# Fitting an antibody to the GCN2 RWD domain

The surface this antibody covers is a face of beta strands and neighbouring loops on the RWD domain of Arabidopsis thaliana eIF-2-alpha kinase GCN2. Hydrophobic side chains lie there among charged and polar ones.

Target sequence: EEITALSAIFQEDCKVVSDSRSPPQIAIKLRPYSKDMGYEDTDISAMLIVRCLPGYPYKCPKLQITPEQGLTTADAEKLLSLLEDQANSNAREGRVMIFNLVEAAQEFLSEI

Starting antibody Fv: VH: QVQLQESGPGLVKPSETLSLTCTVSGFTVVLHKWHWVRQAPGKGLEWLGVIIGDDLAEYNTPFTSRLTISVDTSKNQFSLKLSSVTAADTAVYYCARSNNNAFDHWGQGTLVTVSS VL: EIVLTQSPDFQSVTPKEKVTITCRASQSVKKNLHWYQQKPDQSPKLLIKHASKLESGIPSRFSGSGSGTDFTLTINSLEAEDAATYYCQQAGLLTSTFGQGTKLEIK

The predicted pose of the binder on its target:
Amino acid sequence: EEITALSAIFQEDCKVVSDSRSPPQIAIKLRPYSKDMGYEDTDISAMLIVRCLPGYPYKCPKLQITPEQGLTTADAEKLLSLLEDQANSNAREGRVMIFNLVEAAQEFLSEI
Amino acid sequence: QVQLQESGPGLVKPSETLSLTCTVSGFTVVLHKWHWVRQAPGKGLEWLGVIIGDDLAEYNTPFTSRLTISVDTSKNQFSLKLSSVTAADTAVYYCARSNNNAFDHWGQGTLVTVSS
Amino acid sequence: EIVLTQSPDFQSVTPKEKVTITCRASQSVKKNLHWYQQKPDQSPKLLIKHASKLESGIPSRFSGSGSGTDFTLTINSLEAEDAATYYCQQAGLLTSTFGQGTKLEIK
């Protein structure tokens, strides 16, 4: 399942938060694209928070970006806009999307 | 100019709810991670919990049944409510921001005394 | 739960000497270990982040080392204003734990 794959790939950089009264939320630490570099190798990081609403993946999840290191508020807004566009595209086709959103975010962070 | 400032009553009666607010300037509260940390007199630092964005919260295990952290985006504030307090909850309470997991900004702290 | 144990709890030291404080984690925290200084009646101040990175504005006599479970804060040539309590902290994606603190006094 999508959440299991994300946890296996991102390990301590991915946390699922759920309780009986709220929709589950997924917190993922974002870094520039580098599979084996630690977060200390760059000064760029952010957190993506994804809340899957009823009807996912045919409904867009709610997304939030929390800049951490090396990311301006303006860059965070650009990244969020990019991810919202991609979420809409995936939702039109009913595709699970969180891994693709993370990959797009990592690519964005690598280019700034 | 980034500033965090705690506010709230300095005295709370046992069994009541301790309520504190951290007012943030220089950062937009929904874009960052915000923490509460307390320090009993003569004791060390104790992490209480975090709120991220507008509603993702996690709490230190002993506090999960008594603690709520929340955000008021219109006032750029985040808050702590700790229910059913006892004398053991007497402490200086700090709000803090974390960035890449390190707590780089702290409020000045506010003493809350739980006493009859 | 991750427990951080600092050593020593208390140390009385002479100015100009080198001071070493240790922090041991109950399980690996990789490099997610931070150091704080707290002077009496003040808020904690970040000194070292991610085990070894000096925070901006912190004097170079402070340094940190370690990874995994064993970490060290070093103060070279101690100054009188370094009298304070020092805390290590591990912080993961959401949660955090502090060590019990090490109080330094200058004699």

Every structure and change in binding here is predicted, not measured. Antibody residues carry HC (heavy chain) or LC (light chain) and are numbered sequentially along each chain; unprefixed residues belong to the target. Each round tries one or more swaps on the template, the best design so far.

## Round 1

Problem: HC N100, in CDR-H3, hydrogen-bonds to K29. What happens to binding if we go with HC N100F?

Solution: Predicted binding gets far weaker, and the template stays. The antibody no longer settles into a reliable position, perhaps because the rigid ring is too bulky here.

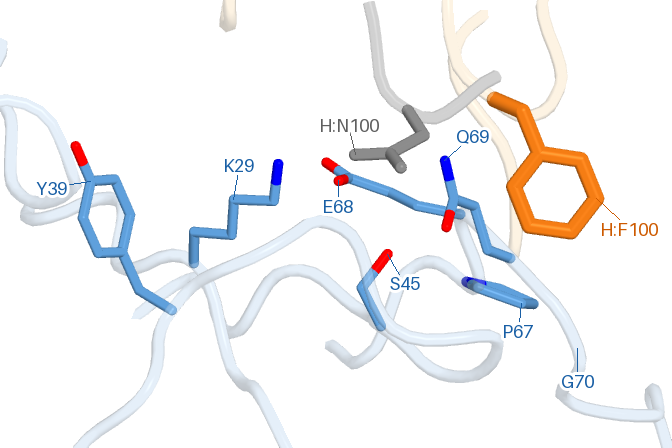
HC N100F near K29, Y39, E68 and Q69, with the old side chain gray, the new one orange and target residues blue. Only one of the repeated predictions is pictured each time, with dashes for its possible hydrogen bonds; a bond that most other predictions lack is treated as absent in the text.

## Round 2

Problem: HC N99, in CDR-H3, hydrogen-bonds to Q69 and the E68 backbone. Is HC N99D expected to keep, gain or lose binding?

Solution: It is expected to gain binding and becomes the template. Aspartate rests against E68 and Q69 and bonds to the Q69 backbone. Its compact shape may suit this loop, though the contacts do not explain why an acid helps beside E68.

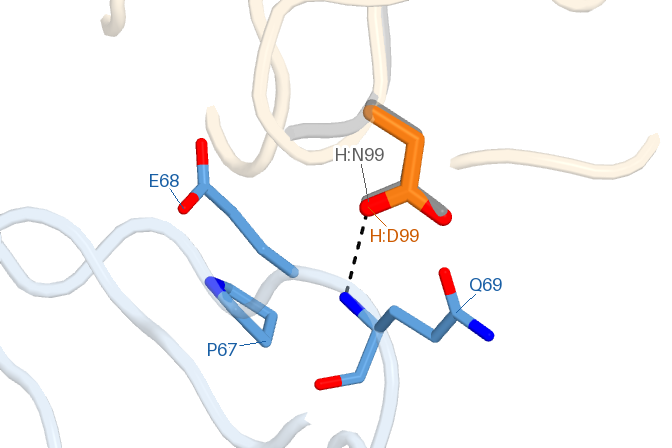
HC N99D beside P67, E68 and Q69.

## Round 3

Problem: HC D55, in CDR-H2, forms a salt bridge with R51. In CDR-H3, HC D99 contacts E68 and Q69, while HC N101 grazes K29 and E68. Would HC D55S + HC D99N + HC N101E bind more weakly than the template, or more strongly?

Solution: Slightly more strongly, by prediction, so all three carry forward, undoing the previous swap. HC S55 hydrogen-bonds to Q64 and, through its backbone, Q25. HC N99 lies against E68, and HC E101 pairs with K29 despite the nearby negative charge of E68. These bonds may outweigh the lost bridges from HC D55 to R51 and HC D54 to K62, but no single swap can take the credit.

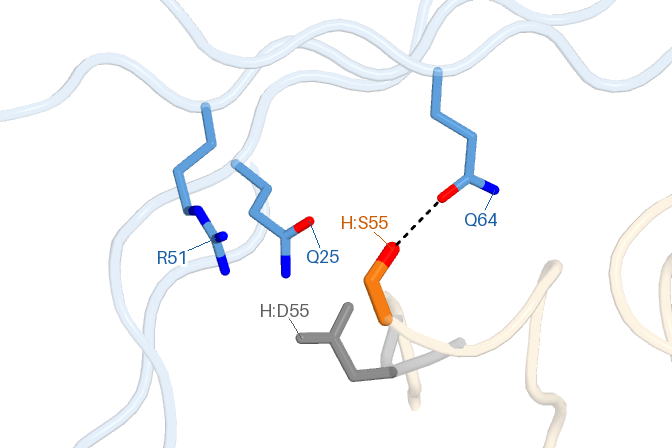
HC D55S with Q25, R51 and Q64.

## Round 4

Problem: HC N100 still hydrogen-bonds to K29. Is HC N100L worse at binding than the template?

Solution: No, it is predicted to be about equivalent, and the template stays. Leucine lies against Y39, E68 and Q69, while HC D54 and HC N99 gain hydrogen bonds. These contacts may repay the lost bond to K29, suggesting that phenylalanine's trouble is its shape.

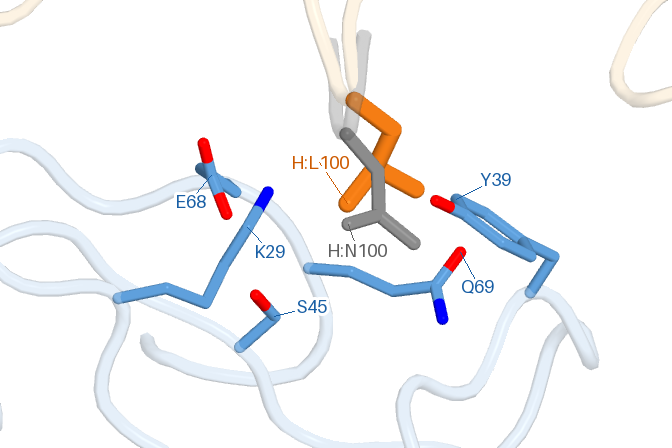
HC N100L among K29, Y39, E68 and Q69.

## Round 5

Problem: HC K33, in CDR-H1, touches M47 and forms a salt bridge with E68, but sits near positive K29. Would HC K33I bind better or worse than the template?

Solution: Worse in the model, so it is dropped. Isoleucine contacts M47, T66 and E68. CDR-H3 gains hydrogen bonds, but HC L56 loses I49. A stiff, branched side chain may shift the neighbouring packing.

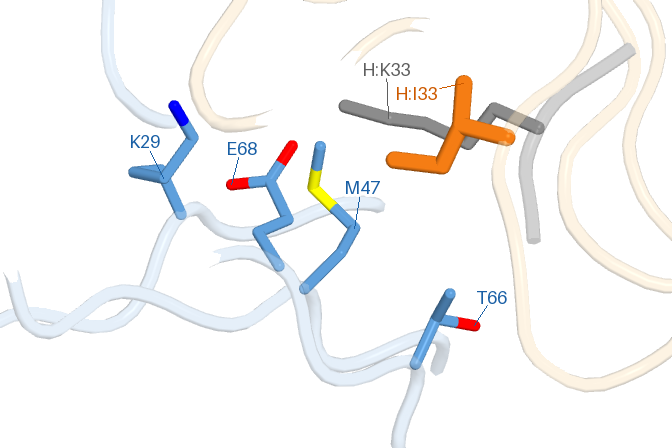
HC K33I with K29, M47, T66 and E68.

## Round 6

Problem: In CDR-H2, HC D54 grazes Q64 and HC L56 covers V17, Q25 and I49. LC G92, in CDR-L3, has no lasting contact. Should we worry that HC D54V + HC L56F + LC G92Y might wreck binding?

Solution: Yes, binding is predicted to worsen greatly, and the template stays. No dependable bound arrangement emerges. Replacing a flexible glycine could distort CDR-L3, but the swaps' effects cannot be separated.

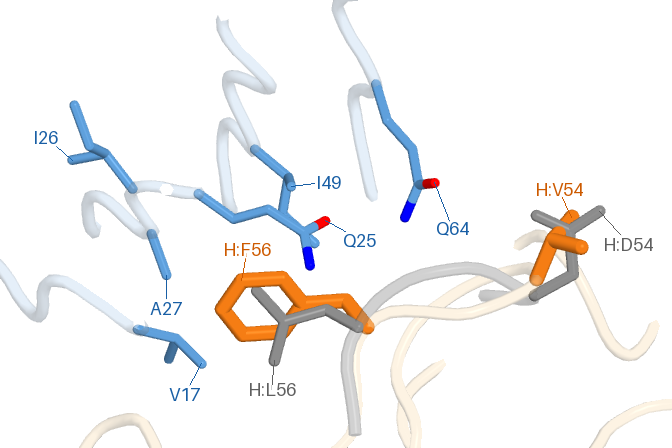
HC L56F + HC D54V near V17, Q25, I49 and Q64.

## Round 7

Problem: HC N99 rests against E68. What happens to binding if we go with HC N99Y?

Solution: Predicted binding gets weaker, so asparagine stays. Tyrosine still touches E68 and bonds to its backbone, but HC N100 loses its bond to K29 and LC L93 loses K15. Accommodating the ring seems to cost contacts elsewhere.

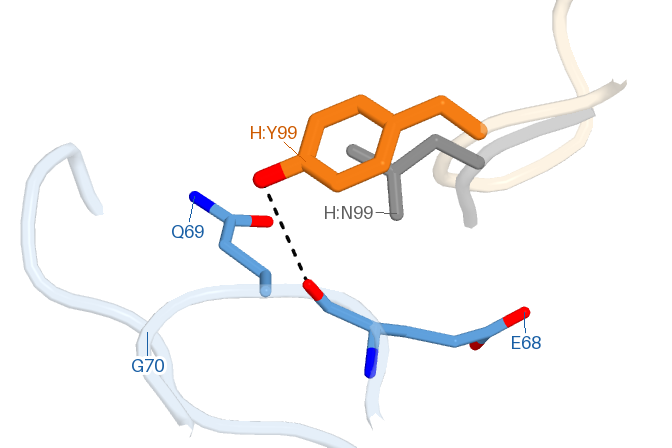
HC N99Y beside E68, Q69 and G70.

## Round 8

Problem: LC K49 is a framework residue with no persistent target contact. Is LC K49N expected to keep, gain or lose binding?

Solution: It is expected to keep about the same binding, and the template is unchanged. Asparagine also stays clear of the target, which probably explains the tolerance. A new salt bridge from LC K31 to E40 brings no evident benefit.

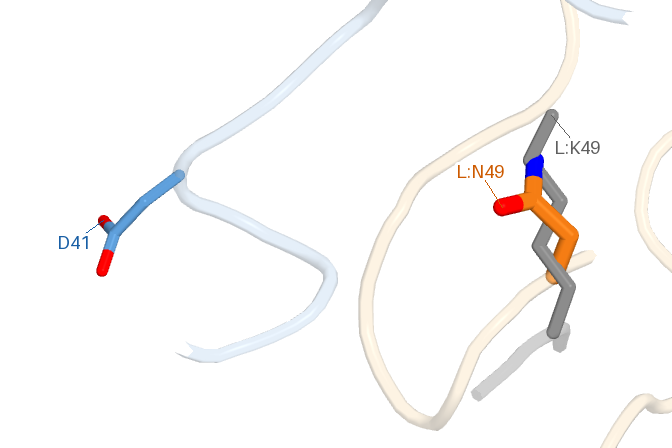
LC K49N with D41.

## Round 9

Problem: LC L93, in CDR-L3, nestles among D13, C14, K15, A27, K29 and M47. Would LC L93N bind more weakly than the template, or more strongly?

Solution: Far more weakly, by prediction, so leucine stays. The model cannot place the antibody with confidence. Asparagine is similar in size but polar, and probably suits the nonpolar surface around A27 and M47 poorly.

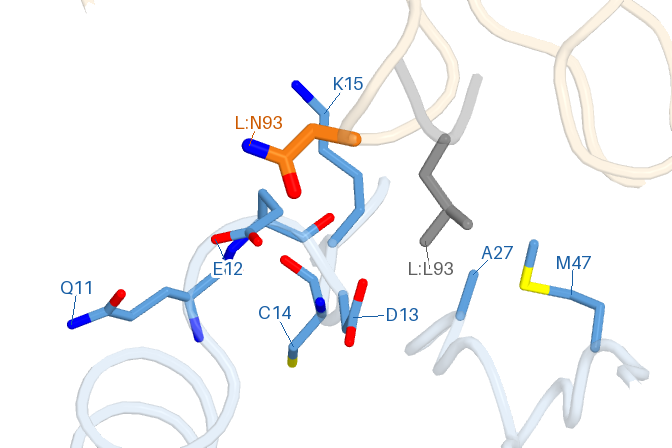
LC L93N near C14, K15, A27 and M47.

## Round 10

Problem: HC E101 pairs with K29, LC A91 in CDR-L3 has no lasting contact, and LC L93 covers the patch around A27. Is HC E101N + LC A91S + LC L93F worse at binding than the template?

Solution: Yes, it is predicted to be far worse and is discarded. Neither HC N101 nor LC S91 engages the target. LC F93 keeps D13, K15, A27 and M47 but loses C14 and K29. HC I52 loses M47 and HC L56 loses Q25, although HC D54 gains polar contacts. Releasing K29 and loosening the packing may together explain the drop.

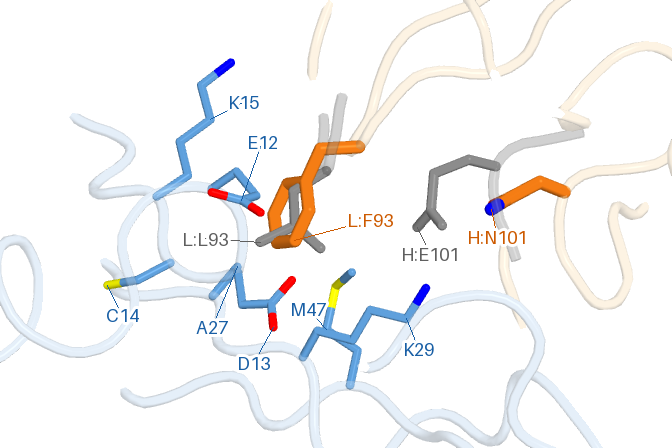
LC L93F + HC E101N with K15, A27, K29 and M47.

## Round 11

Problem: HC K33 contacts M47 and E68, and HC I52, in CDR-H2, sits on M47, I49 and T66. LC H50, in CDR-L2, has no regular partner. Would HC K33M + HC I52Y + LC H50V bind better or worse?

Solution: Far worse in the model, and the template stays. No convincing placement is found. Tyrosine might overfill the space isoleucine occupies, but this round does not isolate it.

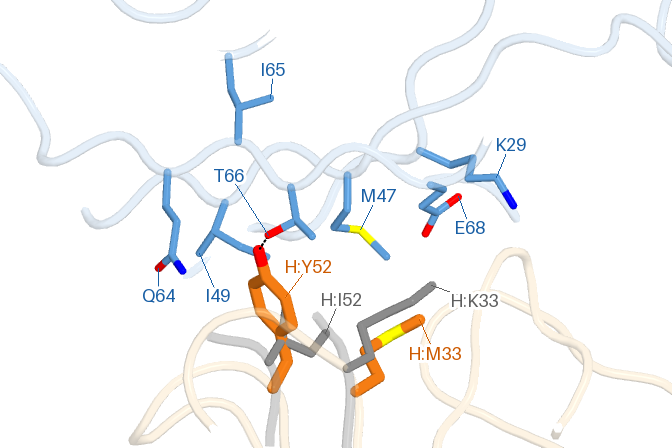
HC I52Y + HC K33M near M47, I49, T66 and E68.

## Round 12

Problem: HC L56 lies across V17, Q25 and I49. Should we worry that HC L56R might wreck binding?

Solution: Yes, binding is predicted to worsen sharply, so leucine stays. The antibody's position becomes uncertain. The likely cause is the cost of burying a charge against V17 and I49, which cannot replace the water around it.

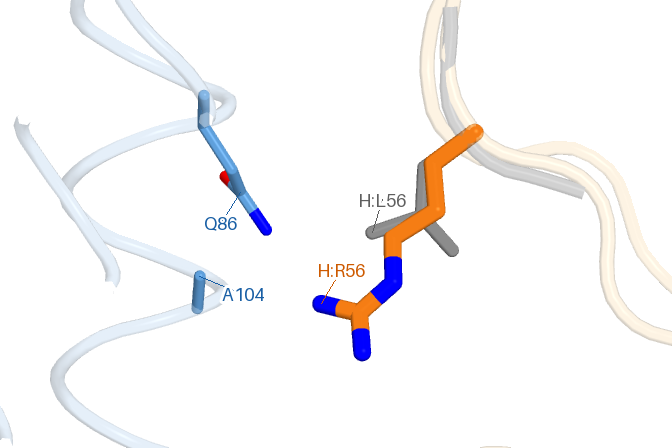
HC L56R with Q86 and A104, the old binder laid onto the new pose.

## Round 13

Problem: HC K33 still touches M47 and pairs with E68, close to K29. What happens to binding if we go with HC K33A?

Solution: Predicted binding improves slightly, making this the template. Alanine only brushes T66, and the HC N100 backbone gains a hydrogen bond to E68. The salt bridge thus appears dispensable. Isoleucine also removes the repulsion with K29 yet fares worse, so small size probably matters, perhaps by giving CDR-H3 room.

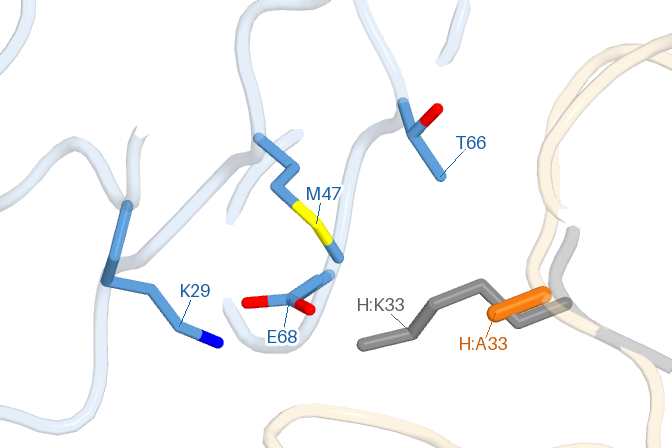
HC K33A with K29, M47, T66 and E68.

## Round 14

Problem: HC I52 sits on M47, I49 and T66, HC D54 grazes Q64, and LC G92 has no lasting contact. Is HC I52F + HC D54V + LC G92Y expected to keep, gain or lose binding?

Solution: It is expected to lose binding heavily and is dropped. No reliable complex forms in the model. The ring at HC 52 may crowd the strands, but the other two swaps also appear in round 6, so the cause remains open.

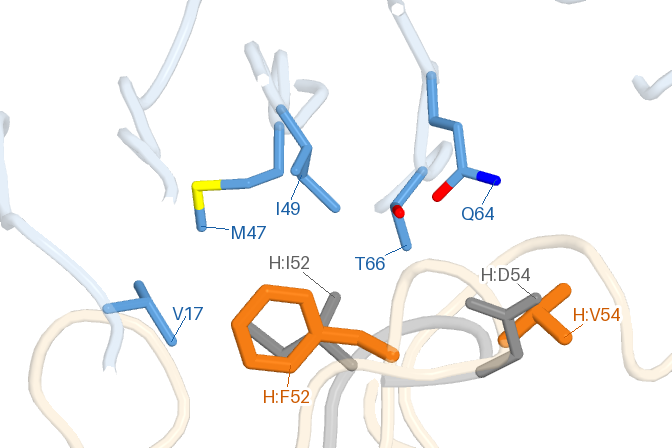
HC I52F + HC D54V near M47, I49, Q64 and T66.

## Round 15

Problem: HC H32, in CDR-H1, brushes T66 and P67. HC L56 covers V17, Q25 and I49, and LC K30, in CDR-L1, forms a salt bridge with E12. Would HC H32Y + HC L56W + LC K30D bind more weakly or more strongly?

Solution: More weakly, by prediction, and the template stays. HC Y32 settles against T66 and P67, and HC W56 adds I26 and A27, but LC D30 loses E12, which probably repels it. New polar contacts form with R51, Q64 and T66, while HC I52 loses M47, and HC S55 and HC N100 lose bonds to Q25 and E68. The losses apparently outweigh the gains.

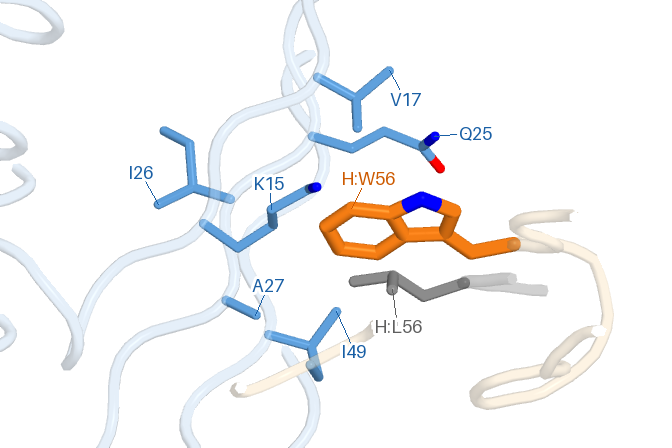
HC L56W among V17, Q25, I26, A27 and I49.

## Round 16

Problem: HC N99 touches E68 and bonds to the Q69 backbone. Is HC N99H worse at binding than the template?

Solution: Yes, it is predicted to be far worse, so asparagine stays. Histidine touches E68 and Q69 and bonds to both backbones, and HC L31 and HC D54 gain contacts. However, HC N100 loses its bond to E68 and LC L93 loses K29. A ring may again displace its neighbours, though the contacts do not explain so large a drop.

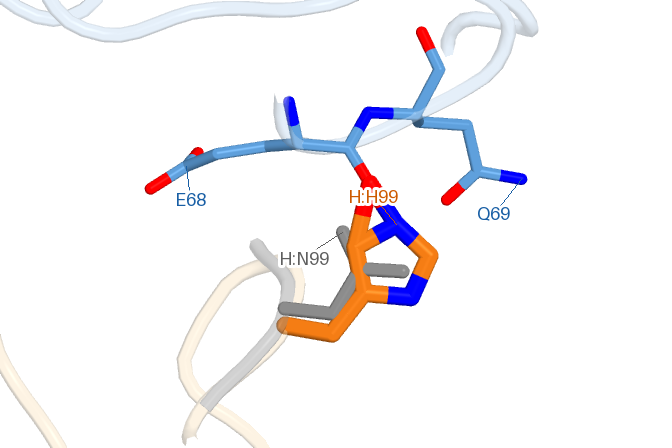
HC N99H beside E68 and Q69.

## Round 17

Problem: HC L56 covers V17, Q25 and I49, HC E58 in CDR-H2 grazes V17, and LC L93 fills the patch around A27. Would HC L56F + HC E58D + LC L93F bind better or worse?

Solution: Neither; predicted binding is about the same, and the template stays. Both rings keep the leucines' contacts, with HC F56 adding K15, I26 and A27 and LC F93 adding I28. HC D58 touches V17 and pairs with K15. Meanwhile, HC S55 loses its bond to Q25 and HC N99 loses E68, which may offset the gains. Both phenylalanines are tolerated here, so neither is clearly to blame in rounds 6 and 10.

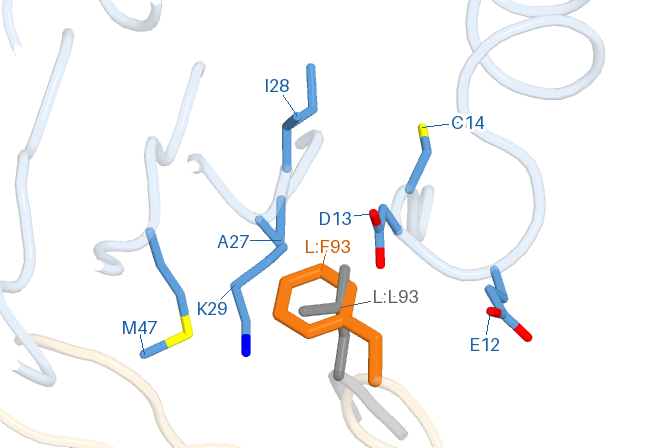
LC L93F with C14, A27, I28, K29 and M47.

## What this target wants

The best design is the template from round 13, carrying HC K33A + HC D55S + HC N101E. It is predicted to bind far better than the start, with moderate confidence in the modelled interface.

Final sequence: VH: QVQLQESGPGLVKPSETLSLTCTVSGFTVVLHAWHWVRQAPGKGLEWLGVIIGDSLAEYNTPFTSRLTISVDTSKNQFSLKLSSVTAADTAVYYCARSNNEAFDHWGQGTLVTVSS VL: EIVLTQSPDFQSVTPKEKVTITCRASQSVKKNLHWYQQKPDQSPKLLIKHASKLESGIPSRFSGSGSGTDFTLTINSLEAEDAATYYCQQAGLLTSTFGQGTKLEIK

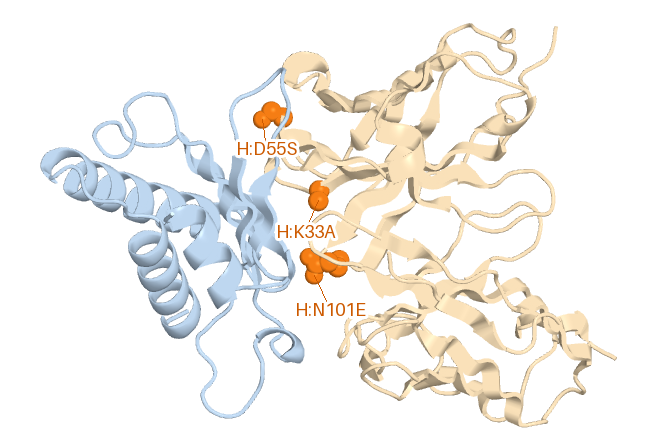
The final complex, with the target pale blue, the binder pale orange and side chains that differ from the start as orange spheres.

The predictions favor hydrophobic side chains on the strands: HC I52 on M47 and I49, HC L56 on V17 and I49, and LC L93 on A27 and M47. Phenylalanines can replace the leucines in one combination, without a gain.

Around this core, they favor compact asparagine or aspartate at HC 99, asparagine or leucine at HC 100, and a small alanine at HC 33. HC E101, paired with K29, and HC S55, bonded to Q25, are supported only jointly. The best design also keeps LC K30 opposite E12.

The predictions argue against arginine at HC 56, asparagine at LC 93, isoleucine at HC 33, and rings at HC 99 or HC 100. Rings at HC 52, and HC D54V + LC G92Y, are suspect but appear only alongside other swaps. On this surface, extra contacts from a larger side chain often come at the expense of its neighbours' contacts.